Client: How does an antibody grip a nonpolar helix bordered by charged residues, where burying a charge without a partner costs energy? My target is a MerR HTH regulatory family protein from Bosea.

Target: MLLPDEVRPRLKNDEAAAALGVKPDTLKAWRSRGVGPAFVRVNGAIRYDPVDIAVYLGARRVEPRA

Starting Fv: VH: QVQLQESGPGLVKPSETLSLTCTVSGGSISRGHQYWGWIRQPPGKGLEWIGSISHSGTTYYNPSLKSRVTISVDTSKNQFSLKMNSMTAADTAVYYCARIIFFKLEDVLKISIMLFDYWGQGTLVTVSS VL: QSALTQPPSVSGAPGQRVAISCTGSSAYIGAGNYVHWYQQLPRTAPKLLIYGNNTRASGVPDRFSGSQSGTSASLVITGLQPEDEADYFCQSFDQSLLAGVFGTGTKVTVL

This is the structural model for those sequences.
Amino acid sequence: MLLPDEVRPRLKNDEAAAALGVKPDTLKAWRSRGVGPAFVRVNGAIRYDPVDIAVYLGARRVEPRA
Amino acid sequence: QVQLQESGPGLVKPSETLSLTCTVSGGSISRGHQYWGWIRQPPGKGLEWIGSISHSGTTYYNPSLKSRVTISVDTSKNQFSLKMNSMTAADTAVYYCARIIFFKLEDVLKISIMLFDYWGQGTLVTVSS
Amino acid sequence: QSALTQPPSVSGAPGQRVAISCTGSSAYIGAGNYVHWYQQLPRTAPKLLIYGNNTRASGVPDRFSGSQSGTSASLVITGLQPEDEADYFCQSFDQSLLAGVFGTGTKVTVL
């Protein structure tokens, strides 16, 4: 699908969660805790810009983990 | 807080190899969606991306320079480096190192994102006899 | 190669609005591609100013804004200040060449 020239591509919760490698409910919990990538509401619906996901993943410090 | 600092000679003779090192502080060269790269700017001219490297050694190079460029990383020293062979007067430029966010979203939109979020202060390299 | 074209210079008096265009083909601007903007103050390194077409980087005043329409992007500075005198570069990614591409650069002069 070709995107309109004036419209930034935006991801729904499930699509953003997949891009982040997390479950949709995890991403929902991040929003309620005030963490994770930036998002907007478009007509009440949660949307993520792919560049904000990229910046979140690229700018965050690598945490010690499993 | 990430800081990058270029080091290396400011004068290179024609046909010789430029060798620059970038030291990263206030953060680490680590896994993830971060790449580390080199950009140059001839005096009074624009910016040219040279290439980039991940912490694991994956490289991308500007096709116009690829035959003469090698970028390497040493994660134990938190440094990455540029070598450029066969220097000429046209290669005189300020050379910057930078942190690059490079991320591909192929699952949904087949989009790659590349942006330069931290820059070193730059080092002038003059090619002259 | 000049894949992204900007005017060589623009000028304005303090308090005025200036706009900088960045034009390219649909390979660089539009159709899901992002434009980023960098400010380069005299004798300094470039600094990320706007990313993702219109998002200000941390610490960037709200008088800077970005937009994209068609195969063109724009950086707008309102309330122009003397410290805004700098070179400004747009930047995109060439997905067919897997290469970062910078615009030709614009010098902003504060009169």
């Amino acid at each position: 699908m070709l995107l309109p020239d004036e419209v930034r591509p935006r991801l729904k919760n499930d699509e953003a969660a997949a891009a982040l490698g997390v479950k949709p409910d995890t991403l929902k919990a991040w929003r309620s805790r005030g963490v994770g990538p930036a998002f907007v509401r478009v007509n009440g619906a949660i949307r993520y810009d792919p560049v904000d996901i990229a910046v979140y993943l690229g700018a965050r410090r690598v945490e010690p983990r499993a | 807080q990430v800081q990058l600092q270029e080091s290396g000679p400011g004068l290179v003779k024609p046909s010789e190899t430029l060798s620059l090192t970038c030291t990263v502080s206030g953060g680490s060269i680590s896994r993830g969606h971060q790449y580390w790269g080199w950009i140059r700017q001839p005096p009074g001219k624009g910016l040219e991306w040279i290439g980039s490297i991940s912490h694991s050694g994956t490289t991308y190079y500007n096709p116009s320079l690829k035959s003469r460029v090698t970028i390497s990383v040493d994660t134990s020293k938190n440094q990455f480096s540029l070598k450029m062979n066969s220097m000429t007067a046209a290669d005189t430029a300020v050379y910057y190192c930078a942190r690059i966010i490079f991320f591909k979203l192929e699952d949904v939109l087949k989009i790659s994102i590349m942006l330069f979020d931290y820059w070193g202060q730059g080092t002038l390299v003059t090619v002259s006899s | 190669q000049s894949a992204l074209t900007q005017p060589p210079s623009v000028s304005g008096a303090p308090g005025q609005r200036v706009a900088i265009s960045c034009t390219g083909s649909s390979a660089y601007i539009g159709a899901g591609n992002y434009v980023h903007w960098y400010q380069q103050l005299p004798r300094t390194a470039p600094k990320l100013l706007i990313y993702g077409n219109n998002t200000r980087a941390s610490g960037v005043p709200d008088r800077f804004s970005g937009s994209q329409s068609g195969t063109s992007a724009s950086l707008v500075i309102t309330g122009l200040q003397p410290e805004d005198e700098a070179d400004y570069f747009c930047q995109s990614f060439d997905q067919s060449l897997l290469a970062g591409v910078f615009g030709t650069g614009t010098k902003v002069t504060v009169l």

Consultant: The site centres on the target's helix from Pro50 to Ala59, with Asp49, Asp52 and Arg8 nearby. Heavy CDR3 covers the nonpolar face, while the light chain hydrogen-bonds to Asp49 and Arg8. Numbering is sequential along each chain. All structures and outcomes here are computed, and none is measured.

Client: What's the binding verdict on heavy Q34L with heavy F103Y?

Consultant: Indifferent: no real change is predicted, so the start remains the running best. Leu34 still touches target Gly58 but loses glutamine's backbone hydrogen bond. Tyr103, like phenylalanine, lies against target Ile53, Ala54 and Leu57.

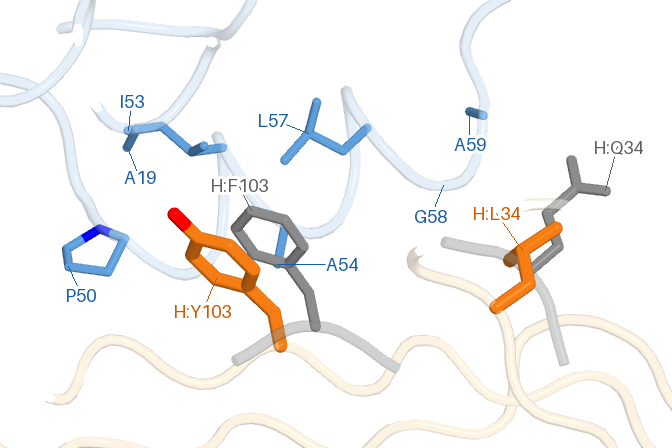
Heavy Q34L and F103Y near target Ile53, Ala54, Leu57 and Gly58, with old side chains gray, new ones orange and target residues blue. The close-ups each come from a single predicted structure, whose polar contacts are dashed; the text counts only contacts that most of the models share.

Client: Any binding benefit from light N54S?

Consultant: No predicted benefit, no harm, and it isn't kept. Asn54 in CDR2 hydrogen-bonds to target Arg8, which the shorter serine only grazes. That bond seems to contribute little.

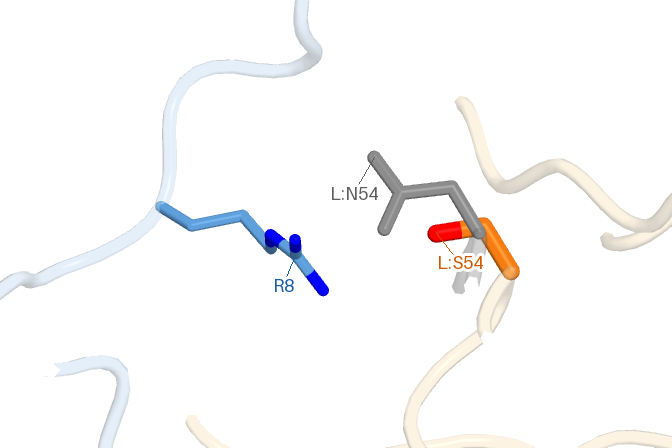
Light N54S beside target Arg8.

Client: Is heavy F103I with light A31N a gain or a loss?

Consultant: Seemingly a loss in predicted binding, so it's dropped. The model cannot place this variant reliably. Branched isoleucine may cover the target helix less well than a ring, but the change at light Ala31, which has no steady contact, could also matter.

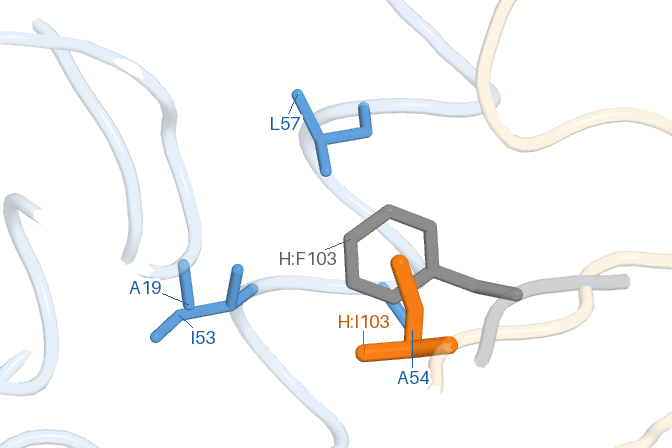
Heavy F103I near target Ile53, Ala54 and Leu57.

Client: Would light Y51Q bind weaker than the running best, or stronger?

Consultant: Weaker, the model suggests, and with no dependable pose, so tyrosine stays. This framework residue rests on target Val51 and Val55, and a polar amide probably suits those nonpolar neighbours poorly.

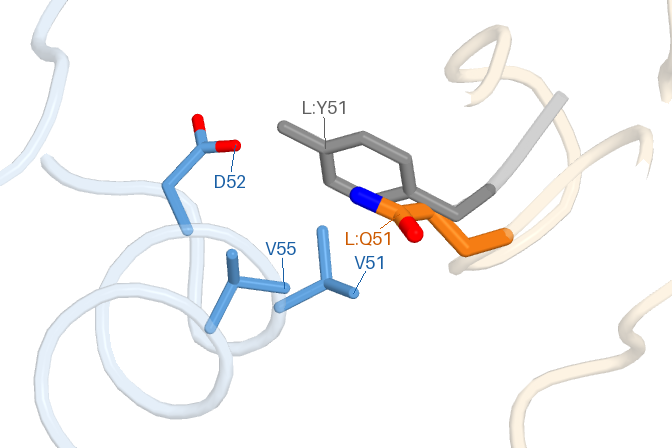
Light Y51Q near target Val51, Asp52 and Val55.

Client: Does heavy Q34L with heavy D107F retain less affinity than the running best?

Consultant: No, it is predicted to hold more, and becomes the running best. Leu34 again touches target Gly58 without the hydrogen bond. Asp107 in CDR3 has no steady contact, whereas Phe107 reaches target Glu15, Ala18 and Ala19, and heavy Val108 now meets Glu15 too. Replacing a negative charge with a ring near that glutamate plausibly helps, though neither change is tested alone.

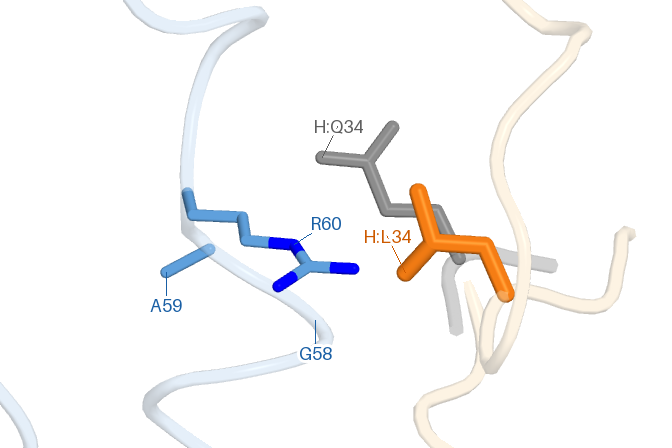
Heavy Q34L beside target Gly58, Ala59 and Arg60.

Client: What's the verdict on heavy V108I with light G52N?

Consultant: Very unfavorable: much weaker predicted binding and no trustworthy pose, so both are dropped. Val108 sits against target Leu11 and Glu15, while Gly52 skims target Arg8 and Val51. Either larger residue might crowd the interface, or losing glycine might strain light CDR2.

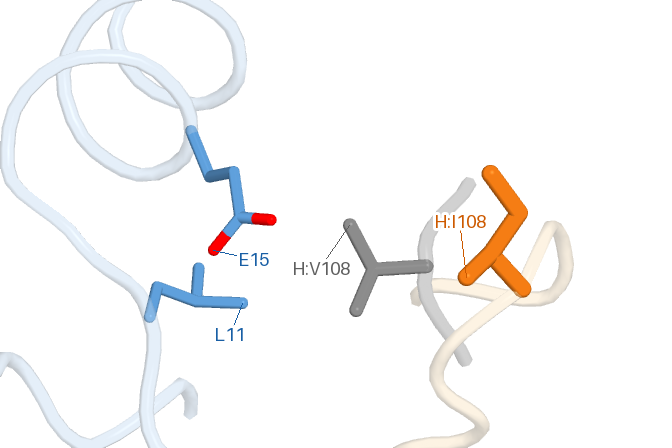
Heavy V108I, laid onto the earlier design's pose, near target Leu11 and Glu15.

Client: Any benefit from heavy R31Q with heavy I113L?

Consultant: None. It's a predicted liability and isn't kept. Arg31 in CDR1 hydrogen-bonds to the backbone of target Arg60; glutamine merely touches Val62. Ile113 spans target Pro50, Val51 and Ala54, but leucine keeps only Ala54, suggesting that branching matters. Heavy Leu109 gains target Leu11, yet heavy Leu105 leaves Pro50 and light Tyr34 loses its bond to Asp49.

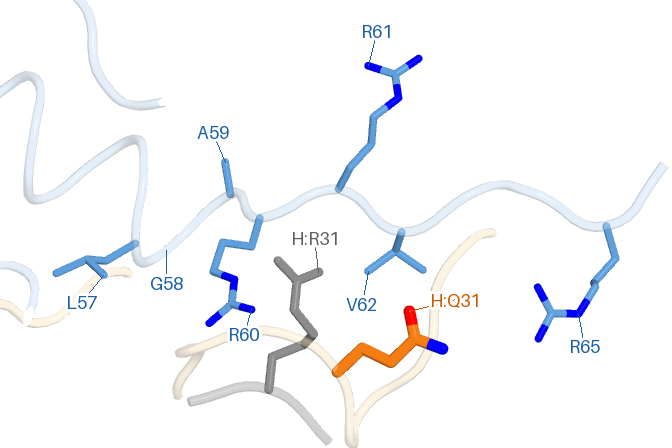
Heavy R31Q near target Arg60, Arg61 and Val62.

Client: Do you see heavy F103G with light N54K as a gain or a loss?

Consultant: A loss, going by the prediction, so it's set aside. Glycine gives up the ring's coverage of the helix, only brushing target Ala54, and heavy Leu105 loses target Leu11. Lysine trades Asn54's hydrogen bonds, now to target Asp5 and Arg8, for a positive charge near Arg10. Both lost packing and repulsion could contribute.

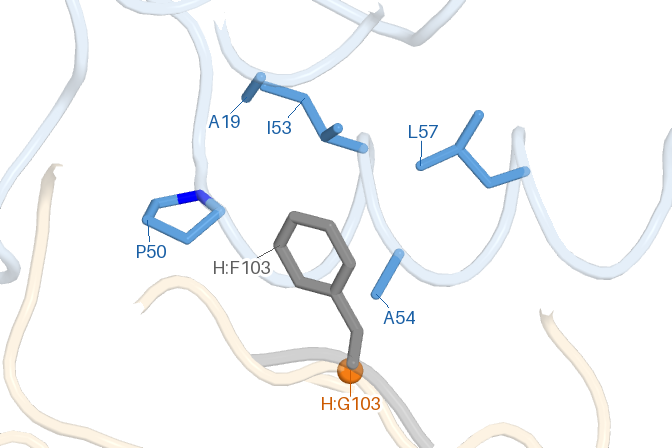
Heavy F103G near target Ile53, Ala54 and Leu57.

Client: Would heavy L105P with light Y51W bind weaker or stronger?

Consultant: Far weaker, most likely, with no reliable modelled pose; neither is kept. Leu105 bridges target Leu11 and Pro50, and proline could both remove that packing and bend CDR3. Tryptophan may also be too bulky beside target Val51 and Val55.

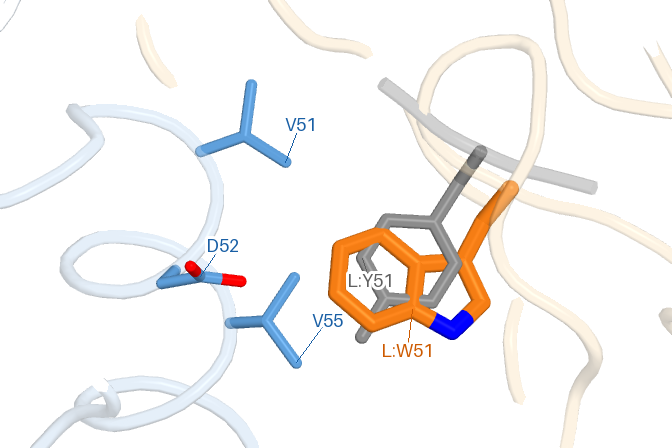
Light Y51W near target Val51, Asp52 and Val55.

Client: Does light N54S, made on the current running best, retain less affinity?

Consultant: No, its predicted affinity is about the same, and asparagine stays. Serine keeps a hydrogen bond to target Arg8 and loses the one to Asp5. Again, a small polar residue seems sufficient.

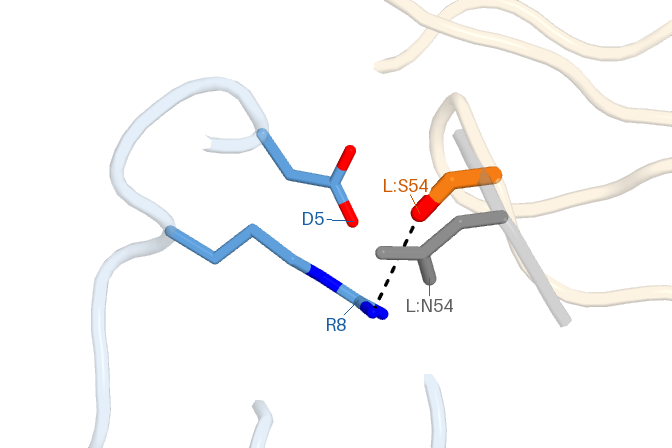
Light N54S near target Asp5 and Arg8.

Client: What's the binding verdict on heavy L115I with light A31P?

Consultant: Favorable: stronger predicted binding, making this the running best. The contacts don't explain it. Heavy residue 115 only grazes target Val51 and Val55 either way, and light residue 31 still has no steady contact. Stiffer loops are one possibility.

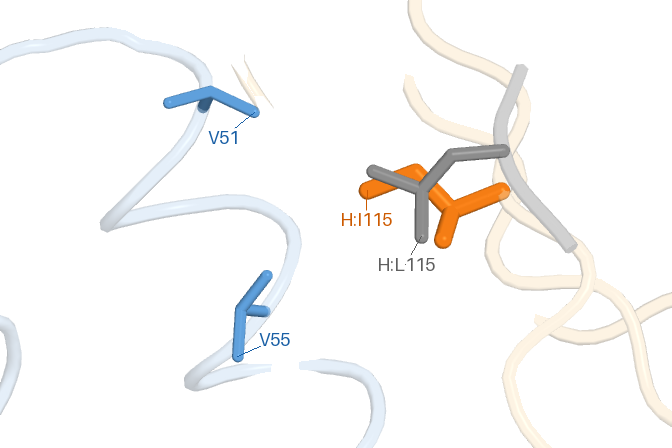
Heavy L115I near target Val51 and Val55.

Client: Any benefit from heavy I115A with light Y34W?

Consultant: None. It's a large predicted liability with no convincing pose, so it's discarded. Tyr34 in light CDR1 hydrogen-bonds to target Asp49 and lies against Val51; tryptophan is bulkier and lacks the hydroxyl. Alanine might also leave a cavity that unsettles heavy CDR3.

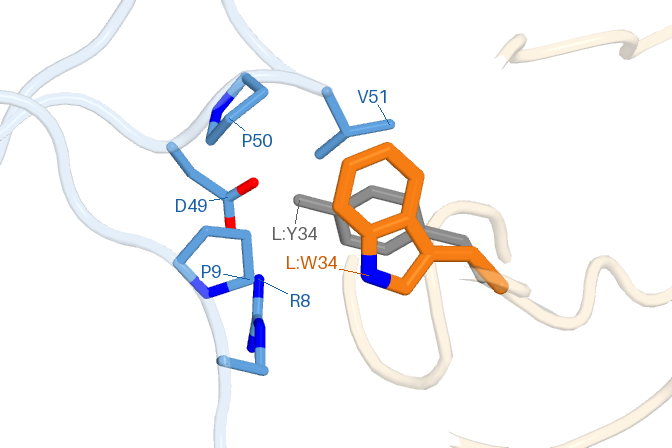
Light Y34W, laid onto the earlier design's pose, near target Asp49, Pro50 and Val51.

Client: Is heavy F103M with heavy I113P a gain or a loss?

Consultant: Seemingly a large loss in modelled binding, and neither carries forward. Met103 keeps the ring's target partners, but Pro113 loses target Pro50. Light Tyr34 gains a bond to the Val51 backbone, while heavy Leu105 loses Leu11, heavy Phe107 loses Ala19 and light Tyr51 loses Val51. Such scattered effects suggest a shifted CDR3, perhaps from proline, though methionine may share the blame.

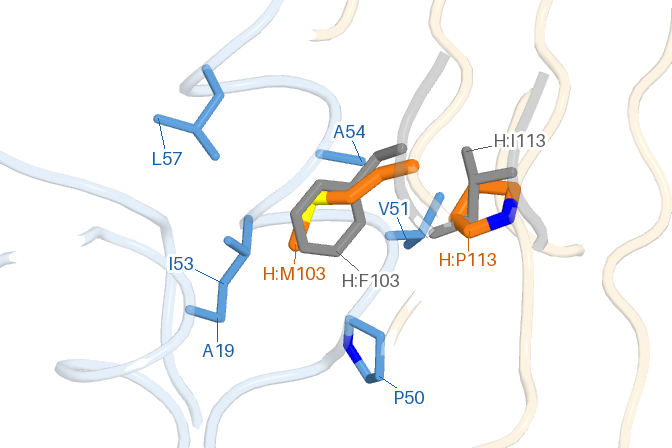
Heavy F103M and I113P near target Pro50, Val51, Ile53, Ala54 and Leu57.

Client: Would heavy R99K with light Y51V bind weaker or stronger?

Consultant: Probably neither; they're predicted to be roughly equal, so the running best stands. Lys99, at the base of CDR3, hydrogen-bonds to the backbone of target Gly58, which arginine only brushes. The new valine gives up tyrosine's packing and just grazes target Val55. The effects may cancel, or a small nonpolar residue may be tolerated where glutamine isn't.

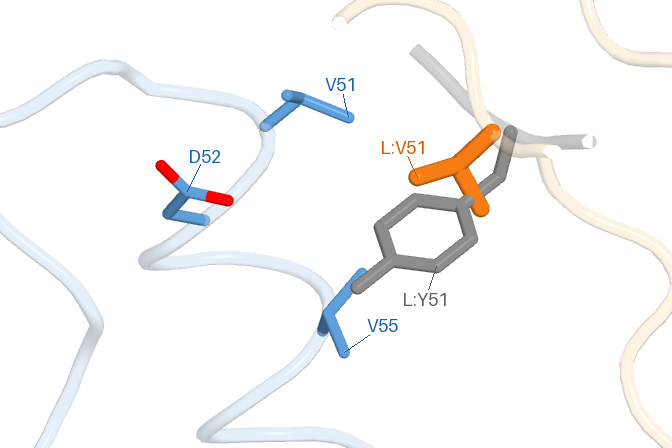
Light Y51V near target Val51, Asp52 and Val55.

Client: Does light T55R retain less affinity than the running best?

Consultant: No, it holds more in the prediction, and it's kept. Thr55 in CDR2 has no steady contact. Arginine reaches target Asp49 and Asp52, forming salt bridges, and also lies against Val51, which light Tyr51 no longer touches. This change comes alone, so it earns the credit, probably by matching those negative charges.

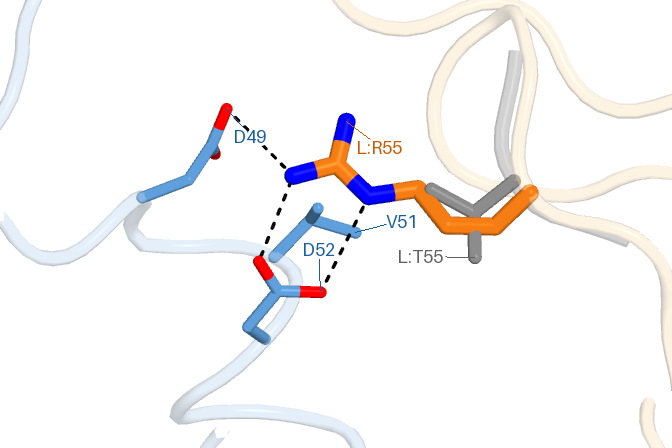
Light T55R near target Asp49, Val51 and Asp52.

Client: Which design is best overall?

Consultant: The one carrying heavy Q34L, D107F and L115I with light A31P and T55R. Its predicted binding is far better than the start's, though the modelled interface is only moderately confident.

Final Fv: VH: QVQLQESGPGLVKPSETLSLTCTVSGGSISRGHLYWGWIRQPPGKGLEWIGSISHSGTTYYNPSLKSRVTISVDTSKNQFSLKMNSMTAADTAVYYCARIIFFKLEFVLKISIMIFDYWGQGTLVTVSS VL: QSALTQPPSVSGAPGQRVAISCTGSSAYIGPGNYVHWYQQLPRTAPKLLIYGNNRRASGVPDRFSGSQSGTSASLVITGLQPEDEADYFCQSFDQSLLAGVFGTGTKVTVL

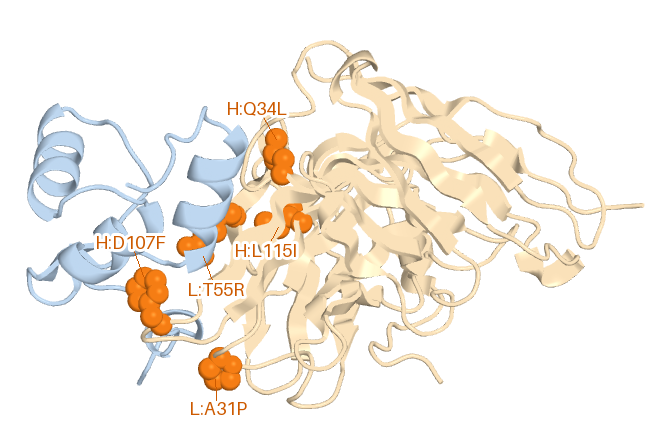
The whole final complex, target pale blue and binder pale orange, with side chains that differ from the start as orange spheres.

Client: What does this target want from a binder?

Consultant: The predictions favor nonpolar coverage of the helix by heavy Ile101, Ile113 and an aromatic ring at 103. Heavy Leu105, Phe107, Val108 and Leu109 extend that coverage toward target Pro9, Leu11 and Glu15. At the edges, they favor light Arg55 against target Asp49 and Asp52, light Tyr34 bonding to Asp49, and heavy Arg31 bonding to the backbone around Arg60. Light Tyr51 suits target Val55, and light 54 accepts asparagine or serine.

They disfavor glutamine at light 51. Less certainly, since these changes come in pairs, they argue against proline at heavy 105 or 113, a nonaromatic residue at heavy 103, tryptophan at light 34 or 51, extra bulk at heavy 108 or light 52, and a positive charge at light 54 near target Arg10.